# Swapping residues in a nanobody against a Chloropicon E2 enzyme

The target is a ubiquitin-conjugating enzyme E2 from Chloropicon.

Target sequence: MANIPRSFRLLEELERAEKGQVDGTISYGLDQEDDVNLVHWVASIMDRNGDLHSLKLECSPEYPNKPPKVYFTPRIDNKHVLPDGQVNTNFWMIKDWNSSYSIEKLLKAIRDNIILGRRM

Starting nanobody, numbered sequentially along the chain: QVQLQESGGGLVQAGGSLRLSCAASGRTSGTKARGWFRQAPGKEREFVAAIIVKLGITYDADSVKGRFAISRDNAKNTVYLQMNSLKPEDTAVYYCAASDSYLNVDDPEAYAYWGQGTQVTVSS

A model of the two together, with the target as the first chain:
Amino acid sequence: MANIPRSFRLLEELERAEKGQVDGTISYGLDQEDDVNLVHWVASIMDRNGDLHSLKLECSPEYPNKPPKVYFTPRIDNKHVLPDGQVNTNFWMIKDWNSSYSIEKLLKAIRDNIILGRRM
Amino acid sequence: QVQLQESGGGLVQAGGSLRLSCAASGRTSGTKARGWFRQAPGKEREFVAAIIVKLGITYDADSVKGRFAISRDNAKNTVYLQMNSLKPEDTAVYYCAASDSYLNVDDPEAYAYWGQGTQVTVSS
């Protein structure tokens, strides 16, 4: 199986976000435009009330083989969020991360399970 | 609408160096990638190098790796191709191109805007 280069994957994800080809409640992009290594990302997730929740993500050199680290900025009070704002690595999508997952897919899971608390 | 103008081509001895320039004008703000391609007589257009202009990420064709380097000066909307250790097989018309995508930077079909080309001739 050929590995997709990290930079190709992250540039593809960046292009999708910039062209509005992601879920309408999600936005993400680079924290700094000149981050040549594509490490530091920012994101926003819209809740049911139309309020925005801000996050930062850190994509290690092993992305997409390893998930990003994700932080709520500011921290929110939730069982999946650590004292420093980091989404716990035991969160199911982070724990069972698949290299085919994306920043958008992870943000949607966080929206659904942490921000919205999906249930019937 | 983007206009591209190459310069710096010419005749050079094998082992020599040239630096090509490609200035962009017009509505350049949507441009994501700039590339260099070349075409020798009777051959298909060949990818040489590309750069993601805001990030500085570069790509080189294997045939020129270690000999050619792409760079940019974003303040001048200009990209450069430094060509060292030139060989007769580098003889071609060199084209610069611009794309509105970060992706497929080695594919000429990804590029919407093209310069007129500049001749590089490497004599033995």
């Amino acid at each position: 199986m050929a590995n997709i280069p990290r930079s190709f994957r992250l540039l593809e994800e960046l292009e999708r976000a910039e062209k509005g080809q992601v879920d309408g409640t999600i936005s993400y992009g680079l924290d700094q435009e000149d981050d040549v290594n594509l490490v530091h990302w920012v994101a926003s997730i819209m809740d049911r009330n139309g309020d925005l929740h801000s996050l930062k993500l850190e994509c290690s050199p092993e992305y997409p083989n390893k998930p990003p680290k994700v932080y709520f900025t500011p921290r929110i009070d939730n069982k999946h969020v650590l004292p420093d704002g980091q989404v716990n690595t035991n969160f199911w999508m982070i724990k069972d991360w698949n290299s085919s997952y994306s920043i958008e897919k992870l943000l949607k899971a966080i929206r659904d399970n942490i921000i919205l608390g999906r249930r019937m | 609408q983007v206009q591209l103008q190459e310069s710096g081509g010419g005749l050079v001895q094998a082992g020599g160096s040239l630096r090509l320039s490609c200035a962009a004008s017009g509505r350049t703000s949507g441009t994501k990638a700039r590339g260099w391609f070349r075409q020798a007589p009777g051959k298909e257009r060949e990818f040489v190098a590309a750069i993601i202009v805001k990030l500085g990420i570069t790509y080189d064709a294997d045939s020129v790796k270690g000999r050619f380097a792409i760079s940019r000066d974003n303040a001048k909307n200009t990209v450069y191709l430094q060509m060292n250790s030139l060989k007769p097989e580098d003889t071609a018309v060199y084209y610069c191109a611009a794309s509105d995508s970060y992706l497929n930077v080695d594919d000429p079909e990804a590029y919407a805007y093209w310069g007129q080309g500049t001749q590089v001739t490497v004599s033995s």

The structures and outcomes here come from computer modelling, so they are plausible predictions that no experiment has checked.

1. Q: With the starting nanobody as the baseline, what does L55->M/S101->N do? A: The variant ranks far lower, and the baseline stays. In CDR2, the binder's L55 rests against target L30 and L38, while S101 in CDR3 hydrogen-bonds to target E15. Methionine is more flexible than leucine and asparagine bulkier than serine, so either might disturb the fit, but the model cannot place the variant reliably.

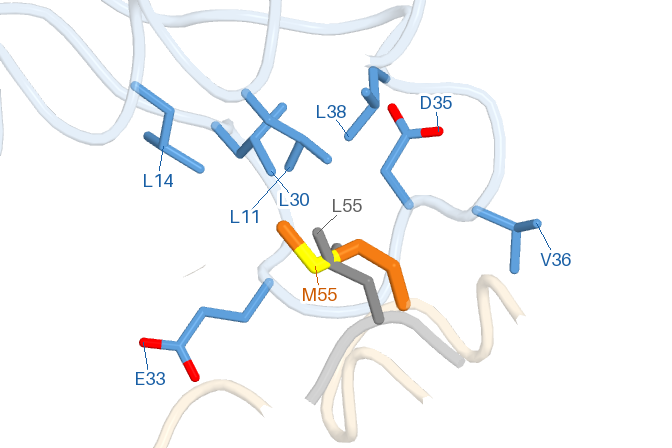
L55->M near target L30 and L38, with the old side chain gray, the new one orange and target residues blue. Throughout, dashed lines are the polar contacts of just the one model drawn; a bond that most other predictions lack is treated as absent in the text.

2. Q: How does the nanobody respond to I57->V/Y102->T? A: It is much less likely to bind, by the model, and has no dependable pose. The binder's I57 in CDR2 contacts target L38. Its Y102 in CDR3 lies across target L11, L14, E15 and E18, hydrogen-bonding to E18 and making a backbone hydrogen bond with E15. Both swaps shrink a contact residue, and threonine probably cannot span what the ring covers.

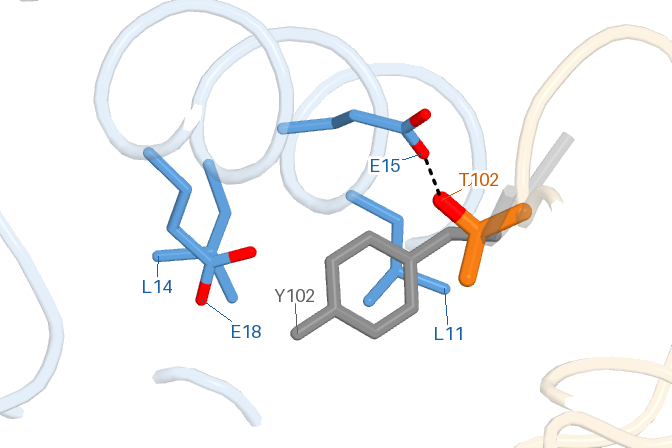
Y102->T beside target L11, L14, E15 and E18.

3. Q: What about I57->W/L103->N? A: This pair is far inferior by the score, with the binder's placement left uncertain. In the baseline, CDR3's L103 sits against target F8, L11, E12 and E15. Polar asparagine may be a poor partner for the greasy F8 and L11, and tryptophan may be too large where I57 meets target L38.

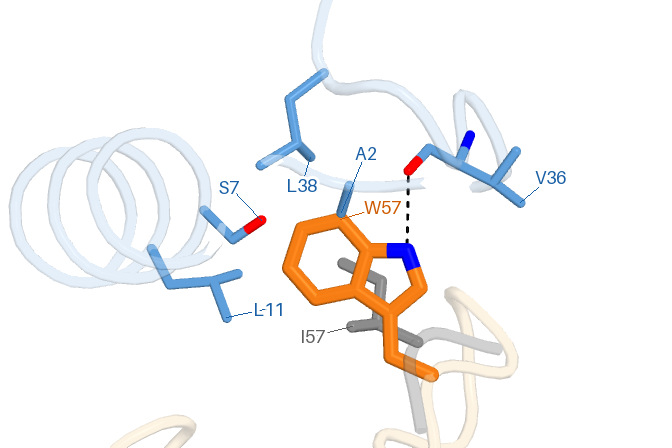
I57->W with target L11, V36 and L38.

4. Q: Where does L55->P/D100->F land? A: It ranks higher and becomes the baseline. The binder's P55 keeps leucine's contacts with target L30 and L38 and adds the loop residues D34, D35 and V36. Neighbouring K54 now also nestles against its salt-bridge partner, target E33. In CDR3, F100 only grazes target K19, as D100 did. The contacts suggest that compact, rigid proline seats CDR2 against the target loop, though the two swaps are not tested apart.

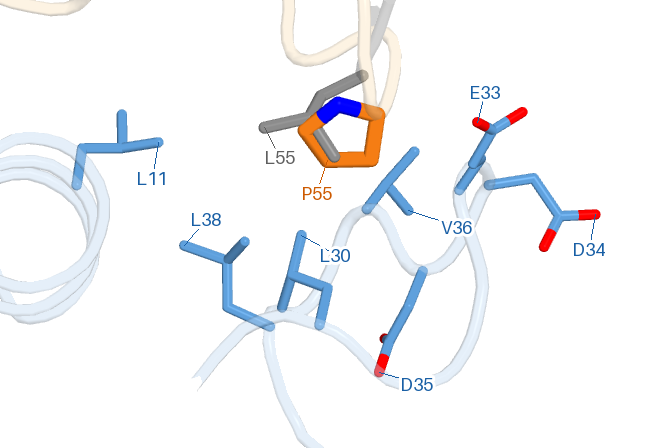
L55->P among target L30, D34, D35, V36 and L38.

5. Q: What follows from K32->R/N104->Y? A: The model finds this design more likely to bind, so both swaps carry forward. In CDR1, the binder's R32 preserves lysine's salt bridge to target E18 and also leans on target K19, despite their like charges. In CDR3, N104 had no consistent partner, whereas Y104 meets the aromatic ring of target F8. The added contact area plausibly outweighs the loss of L103's contact with target E15.

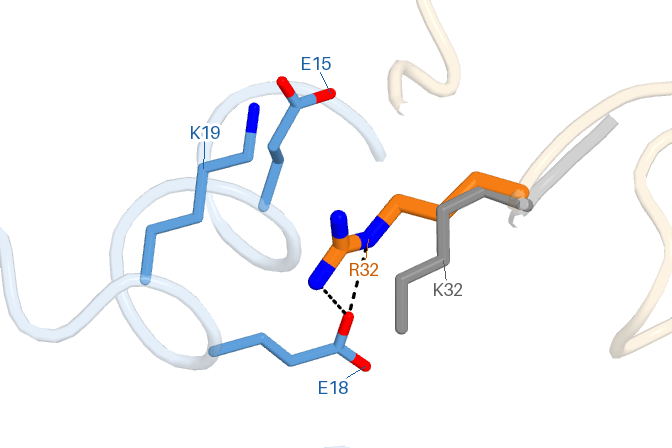
K32->R next to target E15, E18 and K19.

6. Q: How does F100->D/D107->N compare? A: It is superior by the score and takes over as the baseline. The binder's F100 only brushed target E15 and K19, while the restored D100 makes a backbone hydrogen bond with K19. Aspartate may suit this spot near a lysine better than an oily ring does. CDR3 position 107 has no lasting target contact before or after, so contacts cannot explain any part it plays.

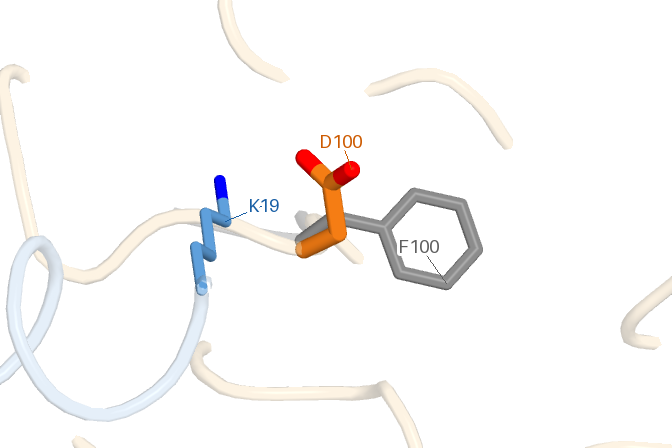
F100->D beside target K19.

7. Q: What is the effect of Y59->F/S101->K? A: The design ranks much lower, leaving the baseline in place. The binder's Y59 in CDR2 skims target S7 and L11, and F59 loses even that. S101's hydrogen bond to target E15 gives way to a marginal contact from K101. Lysine looks like a natural partner for glutamate, but it forms no salt bridge here, perhaps because it is too long.

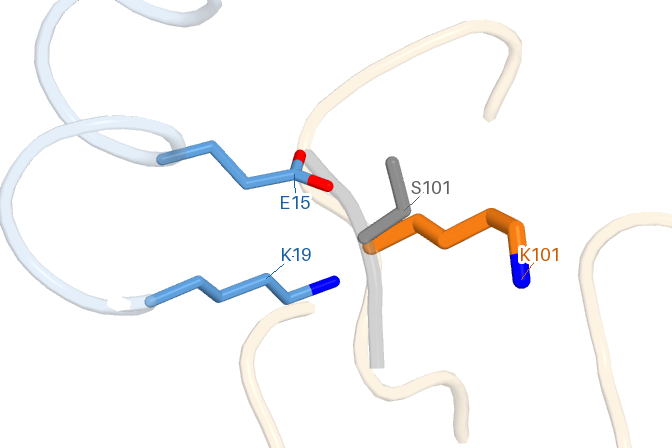
S101->K with target E15 and K19.

8. Q: And if the pair is I52->F/S101->K? A: By the model, binding becomes far less likely, and no trustworthy arrangement emerges. The baseline's I52 in CDR2 presses against target L11, where a phenylalanine ring may not fit. Since the serine that bonds to target E15 is also replaced, the cost of F52 itself is unknown.

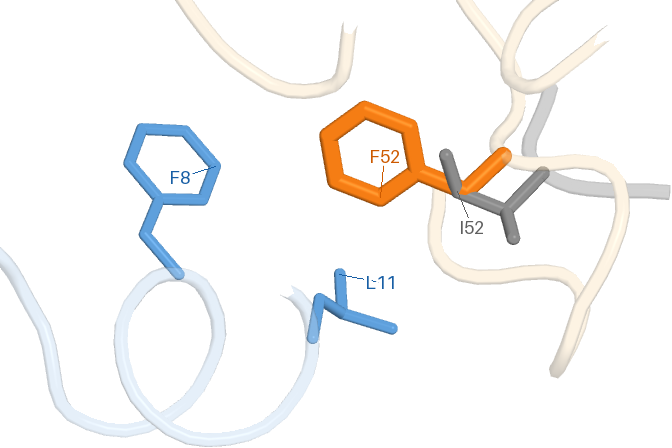
I52->F near target F8 and L11.

9. Q: How does Y59->F/D100->V fare? A: It is greatly inferior by the score. The binder's F59 retains only a faint touch on target L11, and V100 lacks D100's backbone hydrogen bond with target K19. Further along, Y104 leaves target F8 while L103 regains target E15, which suggests that CDR3 shifts. Both designs with F59 fall sharply, so the tyrosine hydroxyl may matter more than its light contacts imply.

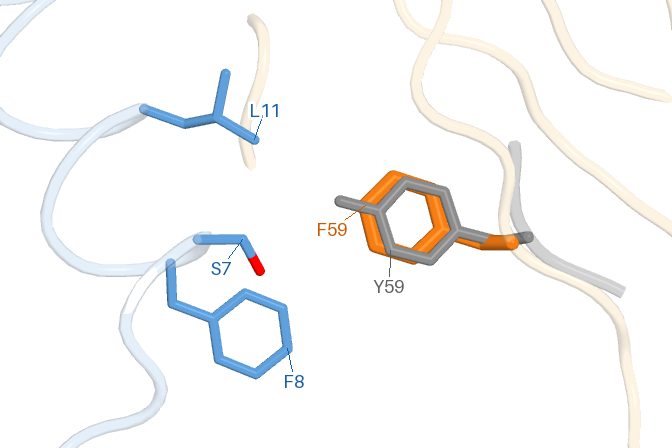
Y59->F with target S7, F8 and L11.

10. Q: What happens when two tyrosines change, in Y102->H/Y104->F? A: The result ranks far below the baseline. The binder's H102 still contacts target L11, L14 and E15 and keeps the backbone hydrogen bond, but it loses both the contact and the hydrogen bond with target E18. F104 meets target F8 as tyrosine did. Histidine's shorter reach is therefore the likelier cause.

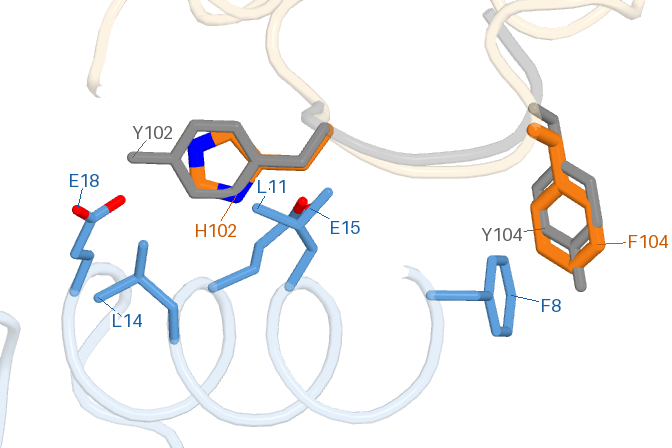
Y102->H/Y104->F along target F8, L11, L14, E15 and E18.

11. Q: What does R32->Y/Y104->W bring? A: A design that is less likely to bind, by the model, so neither swap is kept. The binder's uncharged Y32 cannot form arginine's salt bridge to target E18, and only just reaches E18 and K19. W104 maintains the contact with target F8, which points to the missing salt bridge as the probable cost.

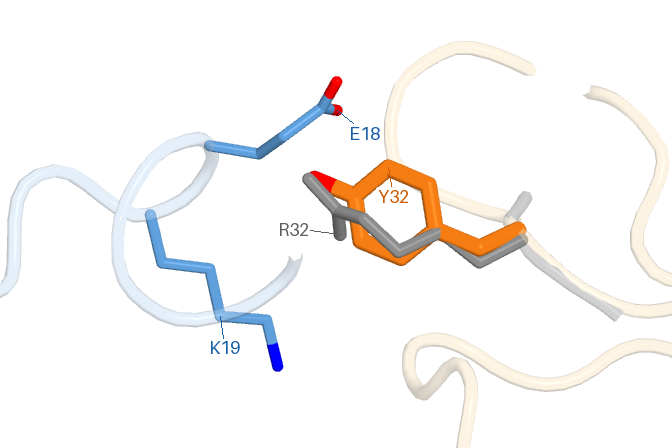
R32->Y beside target E18 and K19.

12. Q: How does the model judge G56->Y/S101->E? A: It ranks the pair much lower. The binder's E101 brings a negative charge near target E15 and loses serine's hydrogen bond. In CDR2, G56 grazes target V36, and Y56 adds only a glancing touch on target E33. Meanwhile P55 trades target D34 and D35 for L11, and I52 loses L11, so the bulky ring may be displacing CDR2.

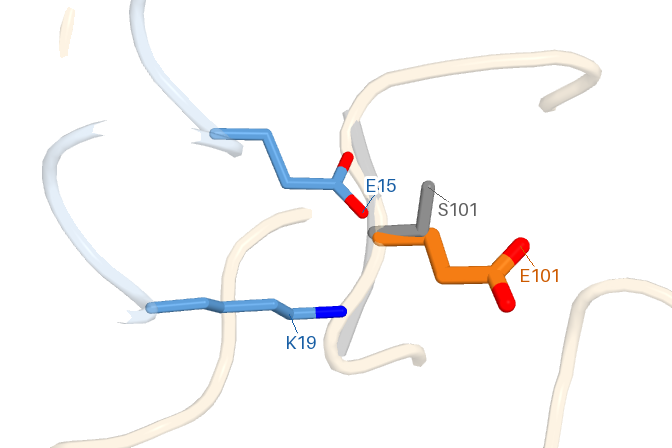
S101->E near target E15 and K19.

13. Q: What comes of R32->Q/P55->L? A: By the score, it is inferior by a wide margin. The binder's neutral Q32 holds no stable contact, giving up target E18 and K19. Where proline touched target L30, D34, D35, V36 and L38, leucine meets only L30 and E33. The binder's K54 picks up a salt bridge to target E18, apparently too little to compensate.

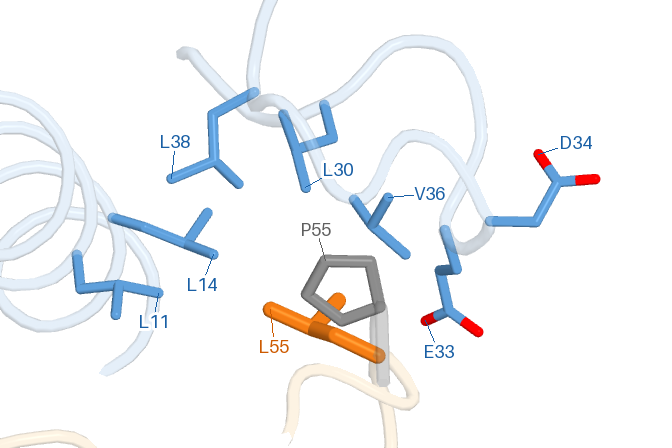
P55->L with target L30, E33, D34, V36 and L38.

14. Q: What if the swaps are P55->L/Y102->M? A: The design is far less likely to bind, according to the model. Of proline's partners, the binder's L55 keeps only target L30. K54 also loses target E33, salt bridge included, and I52 loses target L11. M102 behaves like histidine, holding target L11, L14 and E15 but missing E18. Both CDR2 and CDR3 give up contacts, so either swap could contribute.

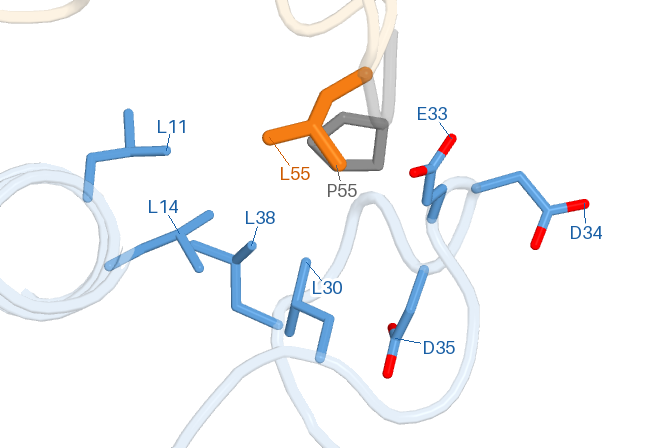
P55->L among target L30, E33, D34, D35 and L38.

15. Q: Where does R32->A/L103->N stand? A: It ranks far lower, and the model settles on no convincing complex. Alanine cannot supply the binder's salt bridge to target E18. Asparagine puts a polar amide where L103 covers target F8, L11 and E12. As in step 3, burying that amide may be costly, although it again comes with a second swap.

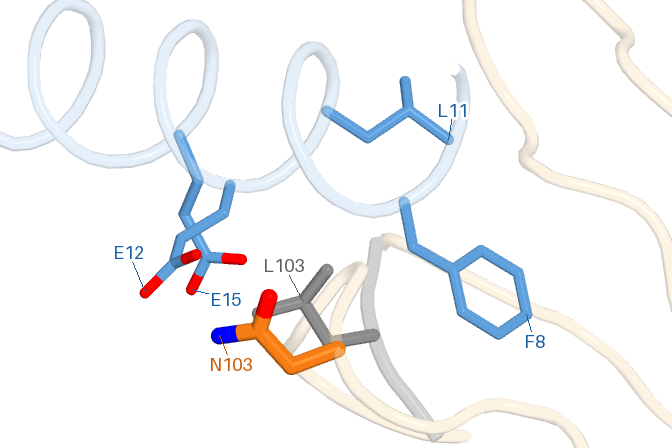
L103->N against target F8, L11, E12 and E15.

16. Q: What is the verdict on G56->L/S101->I? A: It is much inferior by the score, with an unreliable pose. Isoleucine has no hydroxyl to continue the binder's S101 hydrogen bond to target E15. Leucine adds bulk where G56 passes target V36 and, like tyrosine, may deny CDR2 a backbone shape that glycine allows.

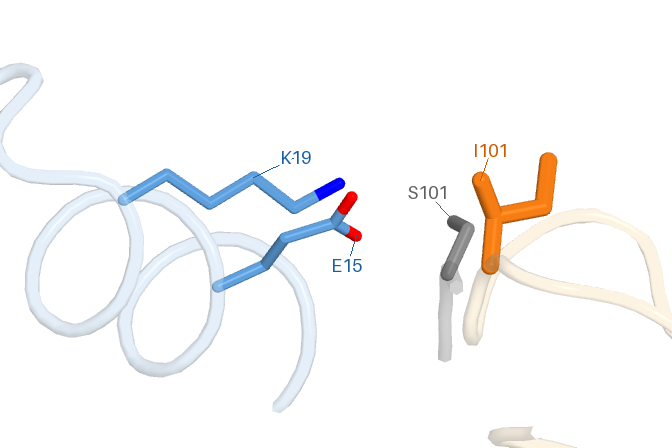
S101->I beside target E15 and K19.

17. Q: How does P55->D/S101->G perform? A: The model makes it far less likely to bind and cannot position it with confidence. The binder's D55 would bring a negative charge to proline's spot, near target D34 and D35 and the hydrophobic L30, V36 and L38. Glycine removes the hydroxyl that bonds to target E15, suggesting that small size alone is not enough at binder position 101.

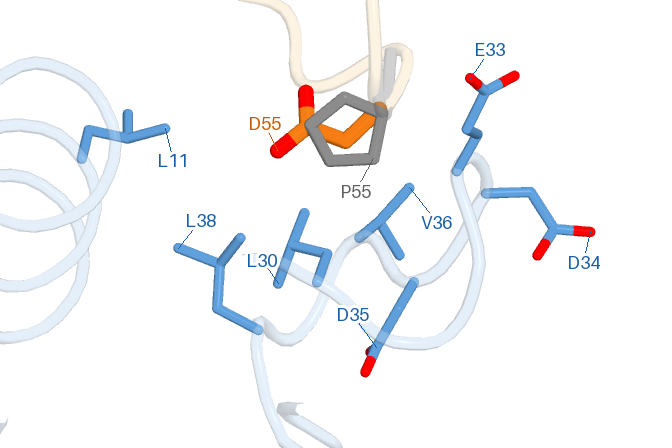
P55->D laid onto the baseline's pose, with target L30, D34, D35, V36 and L38.

The best design overall is the baseline from step 6, which ranks far higher than the start and has a confidently predicted interface. Its net swaps are K32->R/L55->P/N104->Y/D107->N.

Final sequence: QVQLQESGGGLVQAGGSLRLSCAASGRTSGTRARGWFRQAPGKEREFVAAIIVKPGITYDADSVKGRFAISRDNAKNTVYLQMNSLKPEDTAVYYCAASDSYLYVDNPEAYAYWGQGTQVTVSS

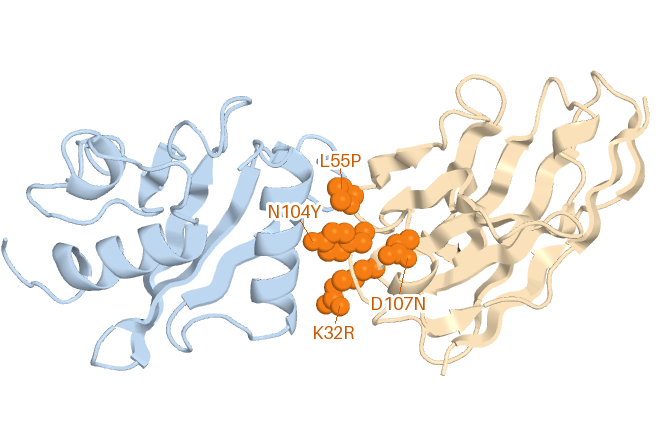
The final complex, with the target pale blue, the binder pale orange and the side chains that differ from the start as orange spheres.

What does this target want from a binder? Every step pairs two swaps, so preferences at single positions are inferences. Along the target's helical surface, the predictions favor a CDR3 with tyrosine at 102, which covers L11, L14 and E15 and reaches far enough to hydrogen-bond to E18. They favor serine at 101 for target E15, hydrophobic leucine at 103 and an aromatic ring at 104 for target F8, and aspartate at 100 beside target K19. In CDR1, they favor a positive charge at 32 to pair with target E18, with arginine in the best design.

In CDR2, the predictions favor proline at 55, fitted against target L30 and the loop from D34 to L38, and glycine at 56. The best design also keeps K54 paired with target E33, I52 on target L11, and I57 on target L11, V36 and L38.

The modelled results argue against replacing the binder's S101 or Y102, making 103 polar, removing the charge at 32, putting leucine, methionine or an acid at 55, adding bulk at 52, 56 or 57, or dropping the hydroxyl of Y59.